# Mutating a minibinder against a Streptomyces acyl carrier protein

The target was an acyl carrier protein from Streptomyces.

Target sequence: MPEQEILDRLAELIREQTEFTGAITADTAFRRDLDMDSLSTVELISATERVFDVLIPYEELDDFGSVGELAGYVAKLRTG

Starting minibinder: SEERRRNAQLLERYRALLEEARDQEPDPEVRAYLEREIDAAMERLEDRARDMSPEEFERMLRRFVYLVLRNADRLAARLERRRRRR

Predicted complex (target, then binder):
């Protein structure tokens, strides 16, 4: 799956979870732009695992500052 | 129910872990960060505890606690670096 498709689907999840209505791009920051706190971030990661059928290791949770970074990580997991 | 009681016990355990970390933190800015994260999450976590299986709920709690403590460590390290100027 191309990284852009992953990003688009993540954008859908984010809008569903946060009611955010603005543009979401790879540079969109979870905390700064989406006002996501730690619990909201964990909930998004869990939804991401379910939608993309991946397992995101515990130790990687604090490595994602932006939507693009998460999308890139998911793309790596799916291409193995 | 049994699941709600178990989830309440899980929440109390992980809350106590975060509160202990806050209380043992010497830097007031790091303590303030921990206080804000705990305060912001508790009502929402209590709501989740009513609706989630214990396995899902504990997985959420562990991830939440990990992220908060990791960010507190990052903040503490940045503040320590600034204080070491000579």
């Amino acid at each position: 799956m191309p990284e852009q498709e992953i990003l688009d689907r993540l954008a859908e999840l984010i809008r569903e979870q946060t009611e955010f209505t603005g543009a979401i791009t790879a540079d969109t920051a979870f905390r700064r732009d989406l006002d996501m706190d730690s619990l909201s971030t964990v909930e998004l990661i869990s939804a991401t695992e379910r939608v993309f059928d991946v397992l995101i290791p515990y130790e990687e949770l604090d490595d994602f500052g932006s939507v693009g970074e998460l999308a890139g990580y998911v793309a790596k997991l799916r291409t193995g | 129910s049994e699941e709600r009681r178990r989830n309440a016990q899980l929440l109390e355990r992980y809350r106590a872990l975060l509160e202990e970390a806050r209380d043992q933190e010497p830097d007031p800015e790091v303590r303030a960060y921990l206080e804000r994260e705990i305060d912001a999450a508790m009502e929402r976590l209590e709501d989740r505890a009513r609706d989630m299986s214990p396995e899902e709920f504990e997985r959420m709690l562990r991830r939440f606690v990990y992220l908060v403590l990791r960010n507190a460590d990052r903040l503490a390290a940045r503040l320590e670096r600034r204080r070491r100027r000579r």

All structures and binding outcomes here were computed, and none was measured in an experiment.

## Binder helices 2 and 3

The first step changed the binder's V to F at position 68, R to N at 70 and N to D at 71, all in helix 3. V68 had grazed target S38, R70 had packed and formed a salt bridge with target D62, and N71 had brushed target R31 and S38. For this variant, the interface was predicted to bind about as before, so the parent sequence stayed. The F68 backbone hydrogen-bonded to target S38, N70 hydrogen-bonded to target D62, and D71 paired with target R31 and bonded to S38. Binder E37 lost a hydrogen bond to target S38, and gains and losses may have cancelled.

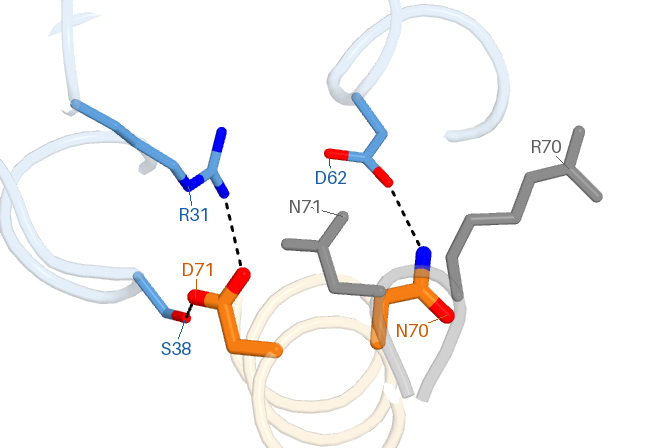
R to N at 70 and N to D at 71 beside target R31, S38 and D62, with old side chains gray, new ones orange and target residues blue. Dashes in these pictures mark polar contacts in a single prediction; the text goes by what most predictions agree on, which may be fewer bonds.

Next came A to Q at position 41 in helix 2, where the alanine had packed against target L39. The way I see it, this was a predicted loss for binding, and it was dropped. Q41 still touched L39 and added a hydrogen bond to target D37, but binder E37 again lost a bond to target S38. A long polar side chain may fit poorly in this snug spot.

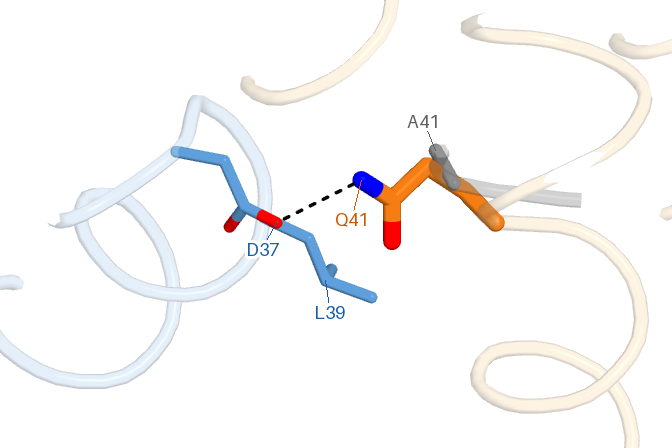
A to Q at 41, with target D37 and L39.

The following step combined L to W at position 45, R to K at 48 and R to E at 59. Binder L45 had rested on target L39, while R48 and R59 had formed salt bridges with target E43 and E49, respectively. On the matter of this trio, predicted binding suffered, and the parent sequence was kept. W45 still met L39 and K48 still paired with E43, but binder E59 gave up E49 for contact with target Y58. The lost charge pair or the tryptophan's bulk could have been responsible.

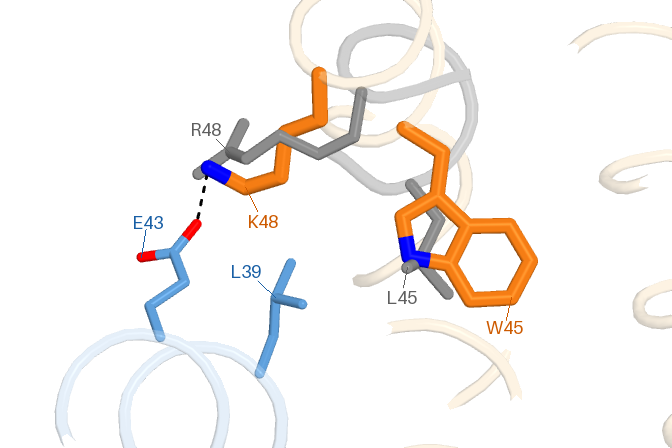
R to K at 48 and L to W at 45, with target L39 and E43.

## Along helix 3

The binder then received R to K at position 74. The arginine had packed against target D62, bonding to its backbone and pairing with its charge. For the K74 variant, the interface was predicted to bind better, and it became the parent sequence. Lysine kept the salt bridge, while binder Y66 and L67 gained packing against target L61. The slimmer side chain may have let the helix settle closer.

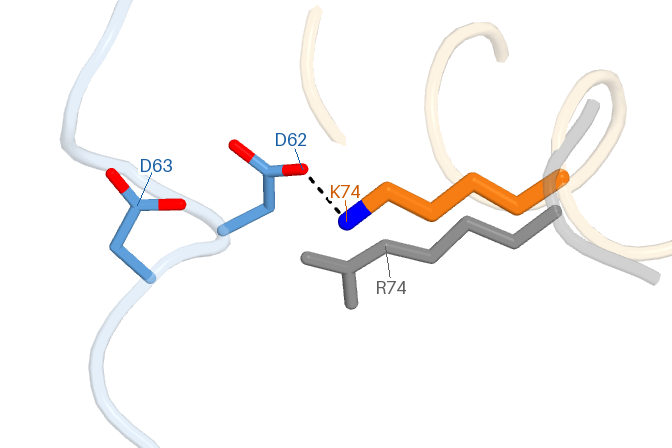
R to K at 74, with target D62 and D63.

Another step made R to S at position 63. This arginine had packed against target V42, Y58 and L61, paired with E49 and bonded to the I56 backbone. As I see it, the mutation was a non-event for predicted binding, and it was not adopted. S63 retained only the V42 contact, and binder Y66 traded packing on target L61 for target E59. Perhaps the arginine's many contacts only just repaid the cost of confining a flexible, charged side chain.

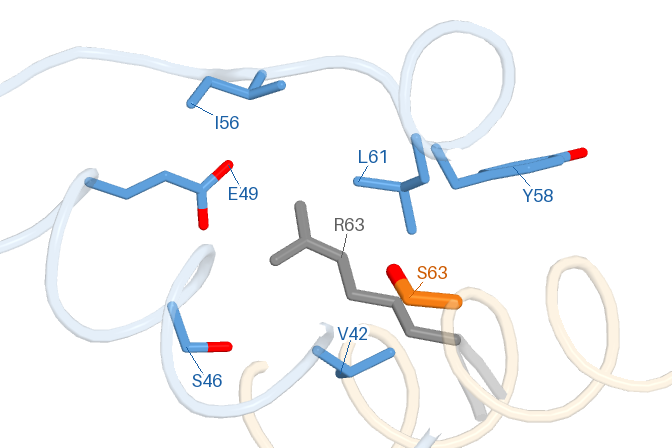
R to S at 63, with target V42, S46, E49, I56, Y58 and L61.

N to D at position 71 was then tried alone. The asparagine had lightly touched target R31, S38 and D62. With this mutation, predicted binding suffered, so the parent sequence stood. D71 only grazed S38, without the R31 salt bridge seen in the first step. Despite a new salt bridge from binder R44 to target E43, binder E37 lost a bond to target S38, and A41 and M60 lost contact with target L39. An unpaired negative charge probably sat badly against this acidic target.

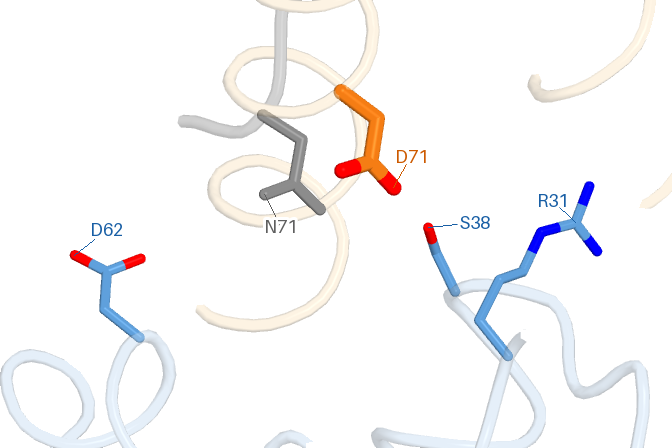
N to D at 71, with target R31, S38 and D62.

## Helix 2 and the target's D37 to E43 stretch

The next mutation was A to S at position 40, where the binder's alanine had only skimmed target D37. For this variant, the interface was predicted to bind better, and the serine entered the parent sequence. Its hydroxyl hydrogen-bonded to D37, and binder R62 gained a backbone hydrogen bond with target Y58. Serine likely suited the site by giving the carboxylate a donor while adding little bulk.

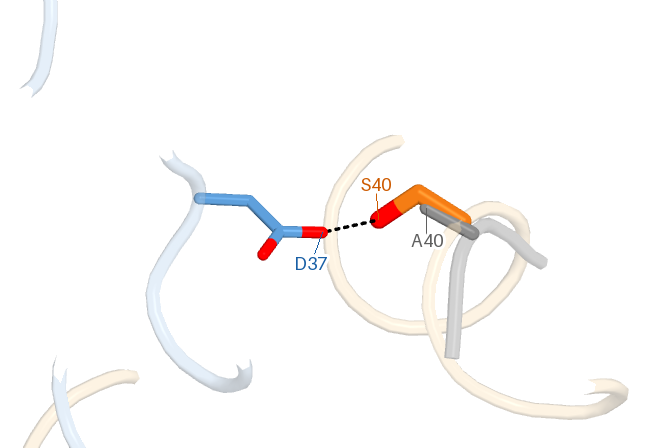
A to S at 40, with target D37.

Then came R to E at position 48, whose arginine had formed a salt bridge with target E43. The way I see it, this was a large predicted loss for binding, and it was discarded. E48 put a negative charge close to E43, presumably turning attraction into repulsion. Binder contacts with target S38 and Y58 were lost as well.

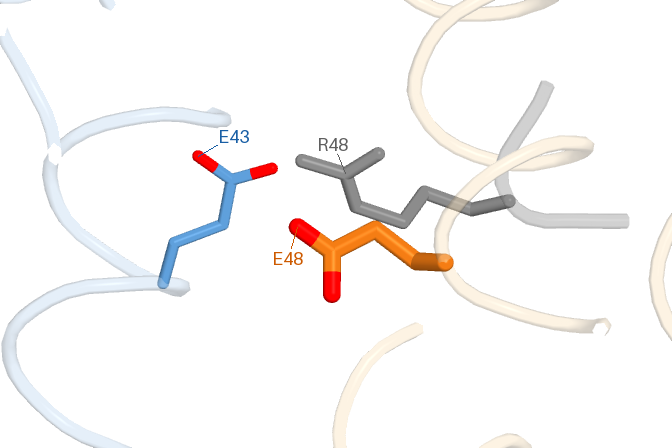
R to E at 48, with target E43.

The following step made E to Y at position 37. The binder's glutamate had lain near the like charge of target D37, while packing against target S38 and hydrogen-bonding to its side chain and backbone. On the matter of this mutation, predicted binding suffered severely, and the parent sequence was retained. The variant could not be placed on the target with confidence, so its contacts were unknown. The glutamate's bonds to S38 probably outweighed the nearby repulsion, and a bulky ring may have been unable to replace them.

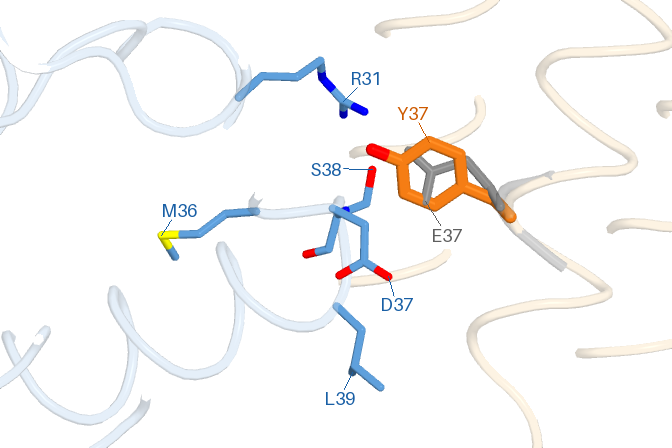
E to Y at 37, laid onto the parent's pose, with target R31, M36, D37, S38 and L39.

## Charged positions across the interface

One step paired R to K at position 62 with K to V at 74. Binder R62 had packed against target Y58 and made a backbone hydrogen bond with it. In the current model, K74 had packed, hydrogen-bonded and formed a salt bridge with target D62. For this variant, the interface was predicted to bind worse, and neither mutation was kept. K62 retained only the packing, V74 made no lasting contact, and binder Y66 lost target L61. Removing the charge opposite D62 was a plausible cause, though it was not tested alone.

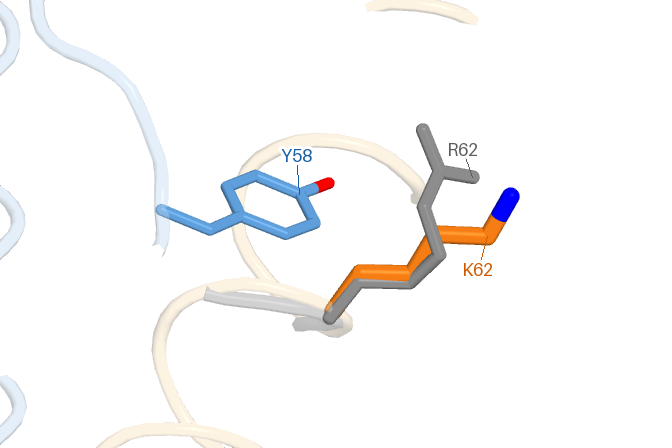
R to K at 62, with target Y58.

R to K at position 48 then returned by itself, replacing the arginine that paired with target E43. To my eye it was a non-event for predicted binding, and the parent sequence kept arginine. K48 preserved the salt bridge and packed against E43. Positive charge appeared to matter more than side-chain shape here, which also pointed to position 45 or 59 as the source of the earlier trio's loss.

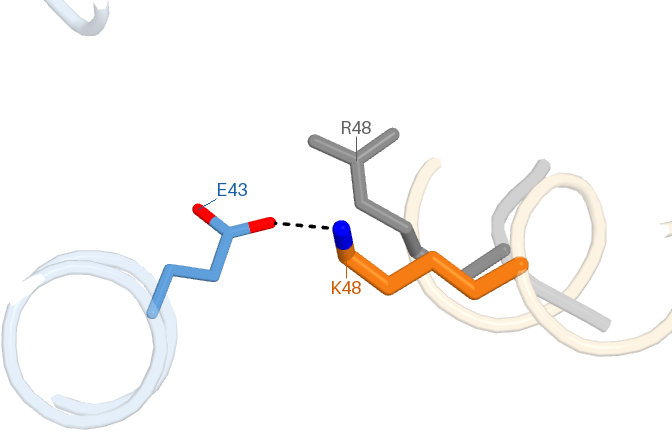
R to K at 48, with target E43.

The next step combined Y to A at position 14 in helix 1 with R to A at 70 and L to D at 75 in helix 3. Binder Y14 and L75 had made no steady contact with the target, whereas R70 had packed and paired with target D62. On the matter of this set, predicted binding improved, and all three joined the parent sequence. A14 remained out of contact, A70 packed against D62, and D75 formed a salt bridge with target R31. Binder Y66 gained hydrogen bonds to target D62 and the target E59 backbone, while binder R62 lost its bond to target Y58. The new charge pair and extra room for Y66 may both have helped, but no mutation could be credited alone.

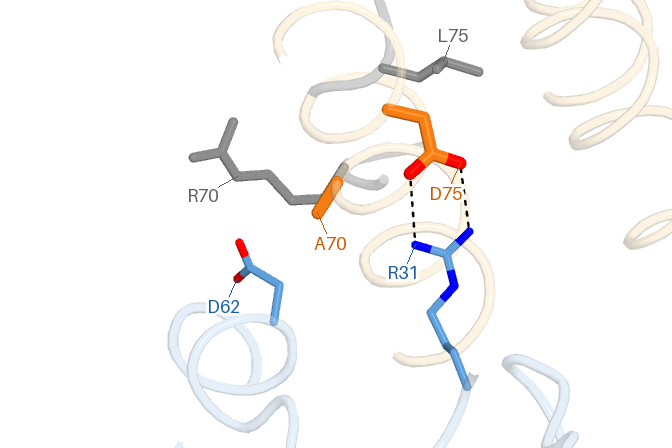
R to A at 70 and L to D at 75, with target R31 and D62.

Then came S to A at position 40, R to Q at 48 and F to N at 64. Binder S40 had bonded to target D37, R48 had paired with target E43, and F64 had packed against target S38 and L39. For this variant, the interface was predicted to bind far worse, and it was set aside. No reliable bound structure emerged. Removing a hydroxyl, a charge and a hydrophobic ring together probably stripped away too much, though their shares could not be separated.

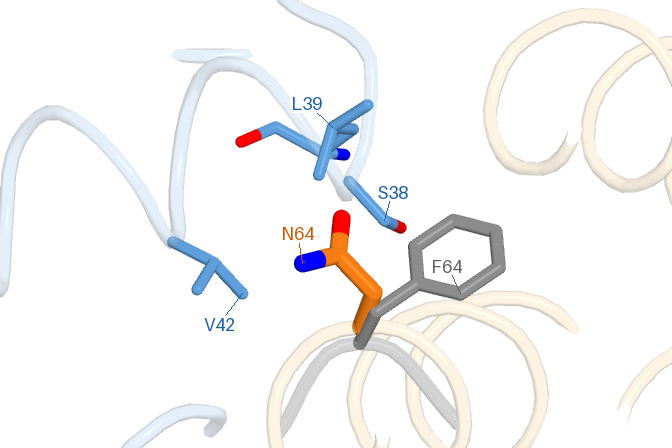
F to N at 64, laid onto the parent's pose, with target S38, L39 and V42.

## Around the target's Y58 and S38

Another step made R to I at position 62 and R to S at 63. By now binder R62 only grazed target Y58, while R63 touched target V42, E49, I56 and L61. The way I see it, the pair was a predicted gain for binding, and it became the parent sequence. I62 packed against Y58 and S63 against V42. A nonpolar side chain plausibly suited the aromatic ring. The serine had been neutral alone, hinting at a role for isoleucine, but that was in an earlier parent and the mutations may have cooperated.

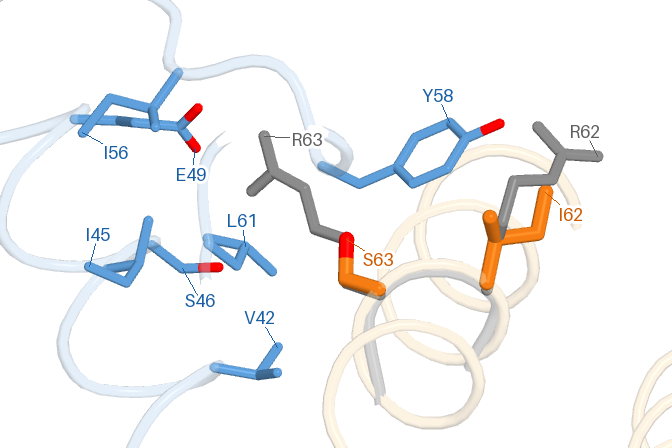
R to I at 62 and R to S at 63, with target V42, I45, S46, E49, I56, Y58 and L61.

The following step changed R to F at position 44, R to Y at 59 and N to Y at 71. Binder R44 had paired with target D37, packed against target L39 and bonded to target S40. R59 had paired with target E49, and N71 had rested on target R31. With these mutations, predicted binding suffered heavily, and the parent sequence stayed. The model found no convincing placement for the variant. Aromatic rings could not supply the arginines' salt bridges and may have crowded the interface, but no single cause was isolated.

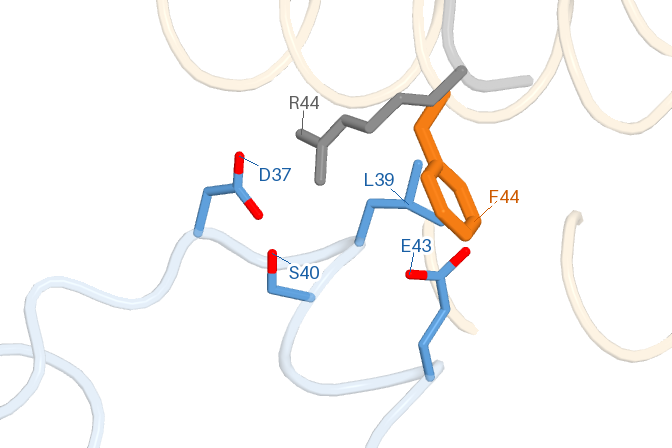
R to F at 44, laid onto the parent's pose, with target D37, L39, S40 and E43.

Next was Y to L at position 33 in helix 2, where the tyrosine had hydrogen-bonded to target S38. For the L33 variant, the interface was predicted to bind much as before, and tyrosine was retained. Leucine made no stable contact, so that hydrogen bond apparently contributed little.

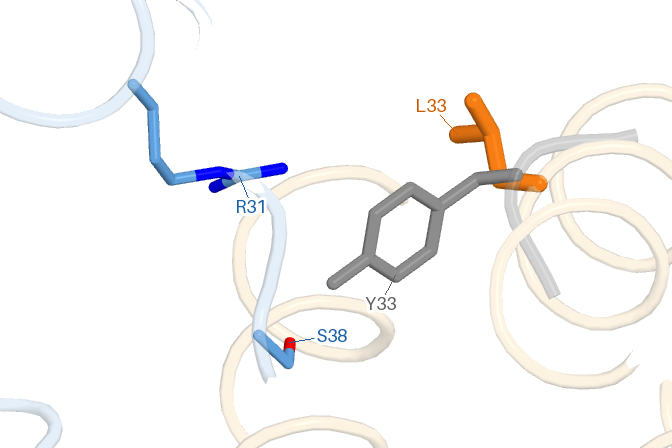
Y to L at 33, with target R31 and S38.

The binder then received I to V at position 62, where isoleucine had packed against target Y58. As I see it, this was a non-event for predicted binding, and the parent sequence was unchanged. V62 also packed against Y58, suggesting that either branched nonpolar side chain sufficed.

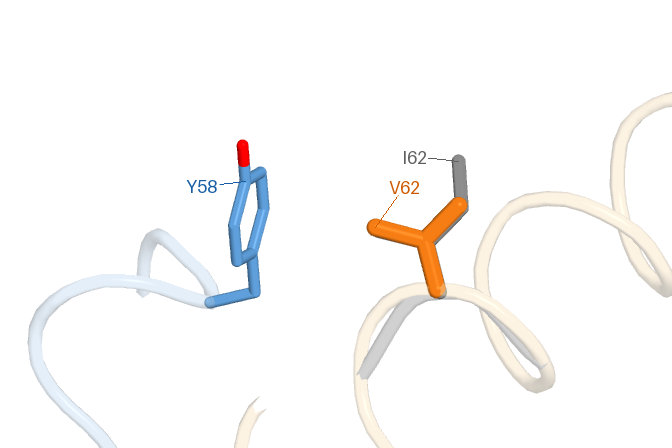
I to V at 62, with target Y58.

## The resulting interface

The best design carried Y to A at position 14, A to S at 40, R to I at 62, R to S at 63, R to A at 70, R to K at 74 and L to D at 75. It was predicted to bind far better than the starting design, with a confidently modelled interface.

Final minibinder: SEERRRNAQLLERARALLEEARDQEPDPEVRAYLEREIDSAMERLEDRARDMSPEEFERMLISFVYLVLANADKDAARLERRRRRR

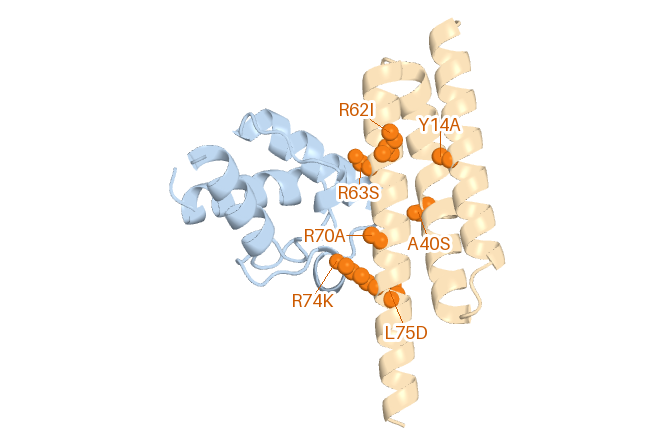
The whole final complex, with the target pale blue, the binder pale orange and side chains that differ from the start as orange spheres.

The predictions favored a nonpolar center, with binder A41, L45, M60 and F64 around target L39, and L67 reaching target T41 and L61. They also favored isoleucine or valine at binder position 62 against target Y58, alongside Y66. Small residues at 63 and 70 were compatible with the best predicted binding.

Around that center, the models favored matched charges and hydrogen bonds. The clearest preferences were for arginine or lysine at binder position 48 opposite target E43, lysine at 74 opposite target D62, serine at 40 beside target D37, and glutamate at 37 bonding to target S38. Binder R44, R59 and D75 paired with target D37, E49 and R31, respectively, although these positions were changed only in combination with others.

The predictions argued against negative charge at binder position 48, an unpaired aspartate at 71, glutamine at 41 and tyrosine at 37. They also disfavored combinations that removed several of the charged or nonpolar anchors at once.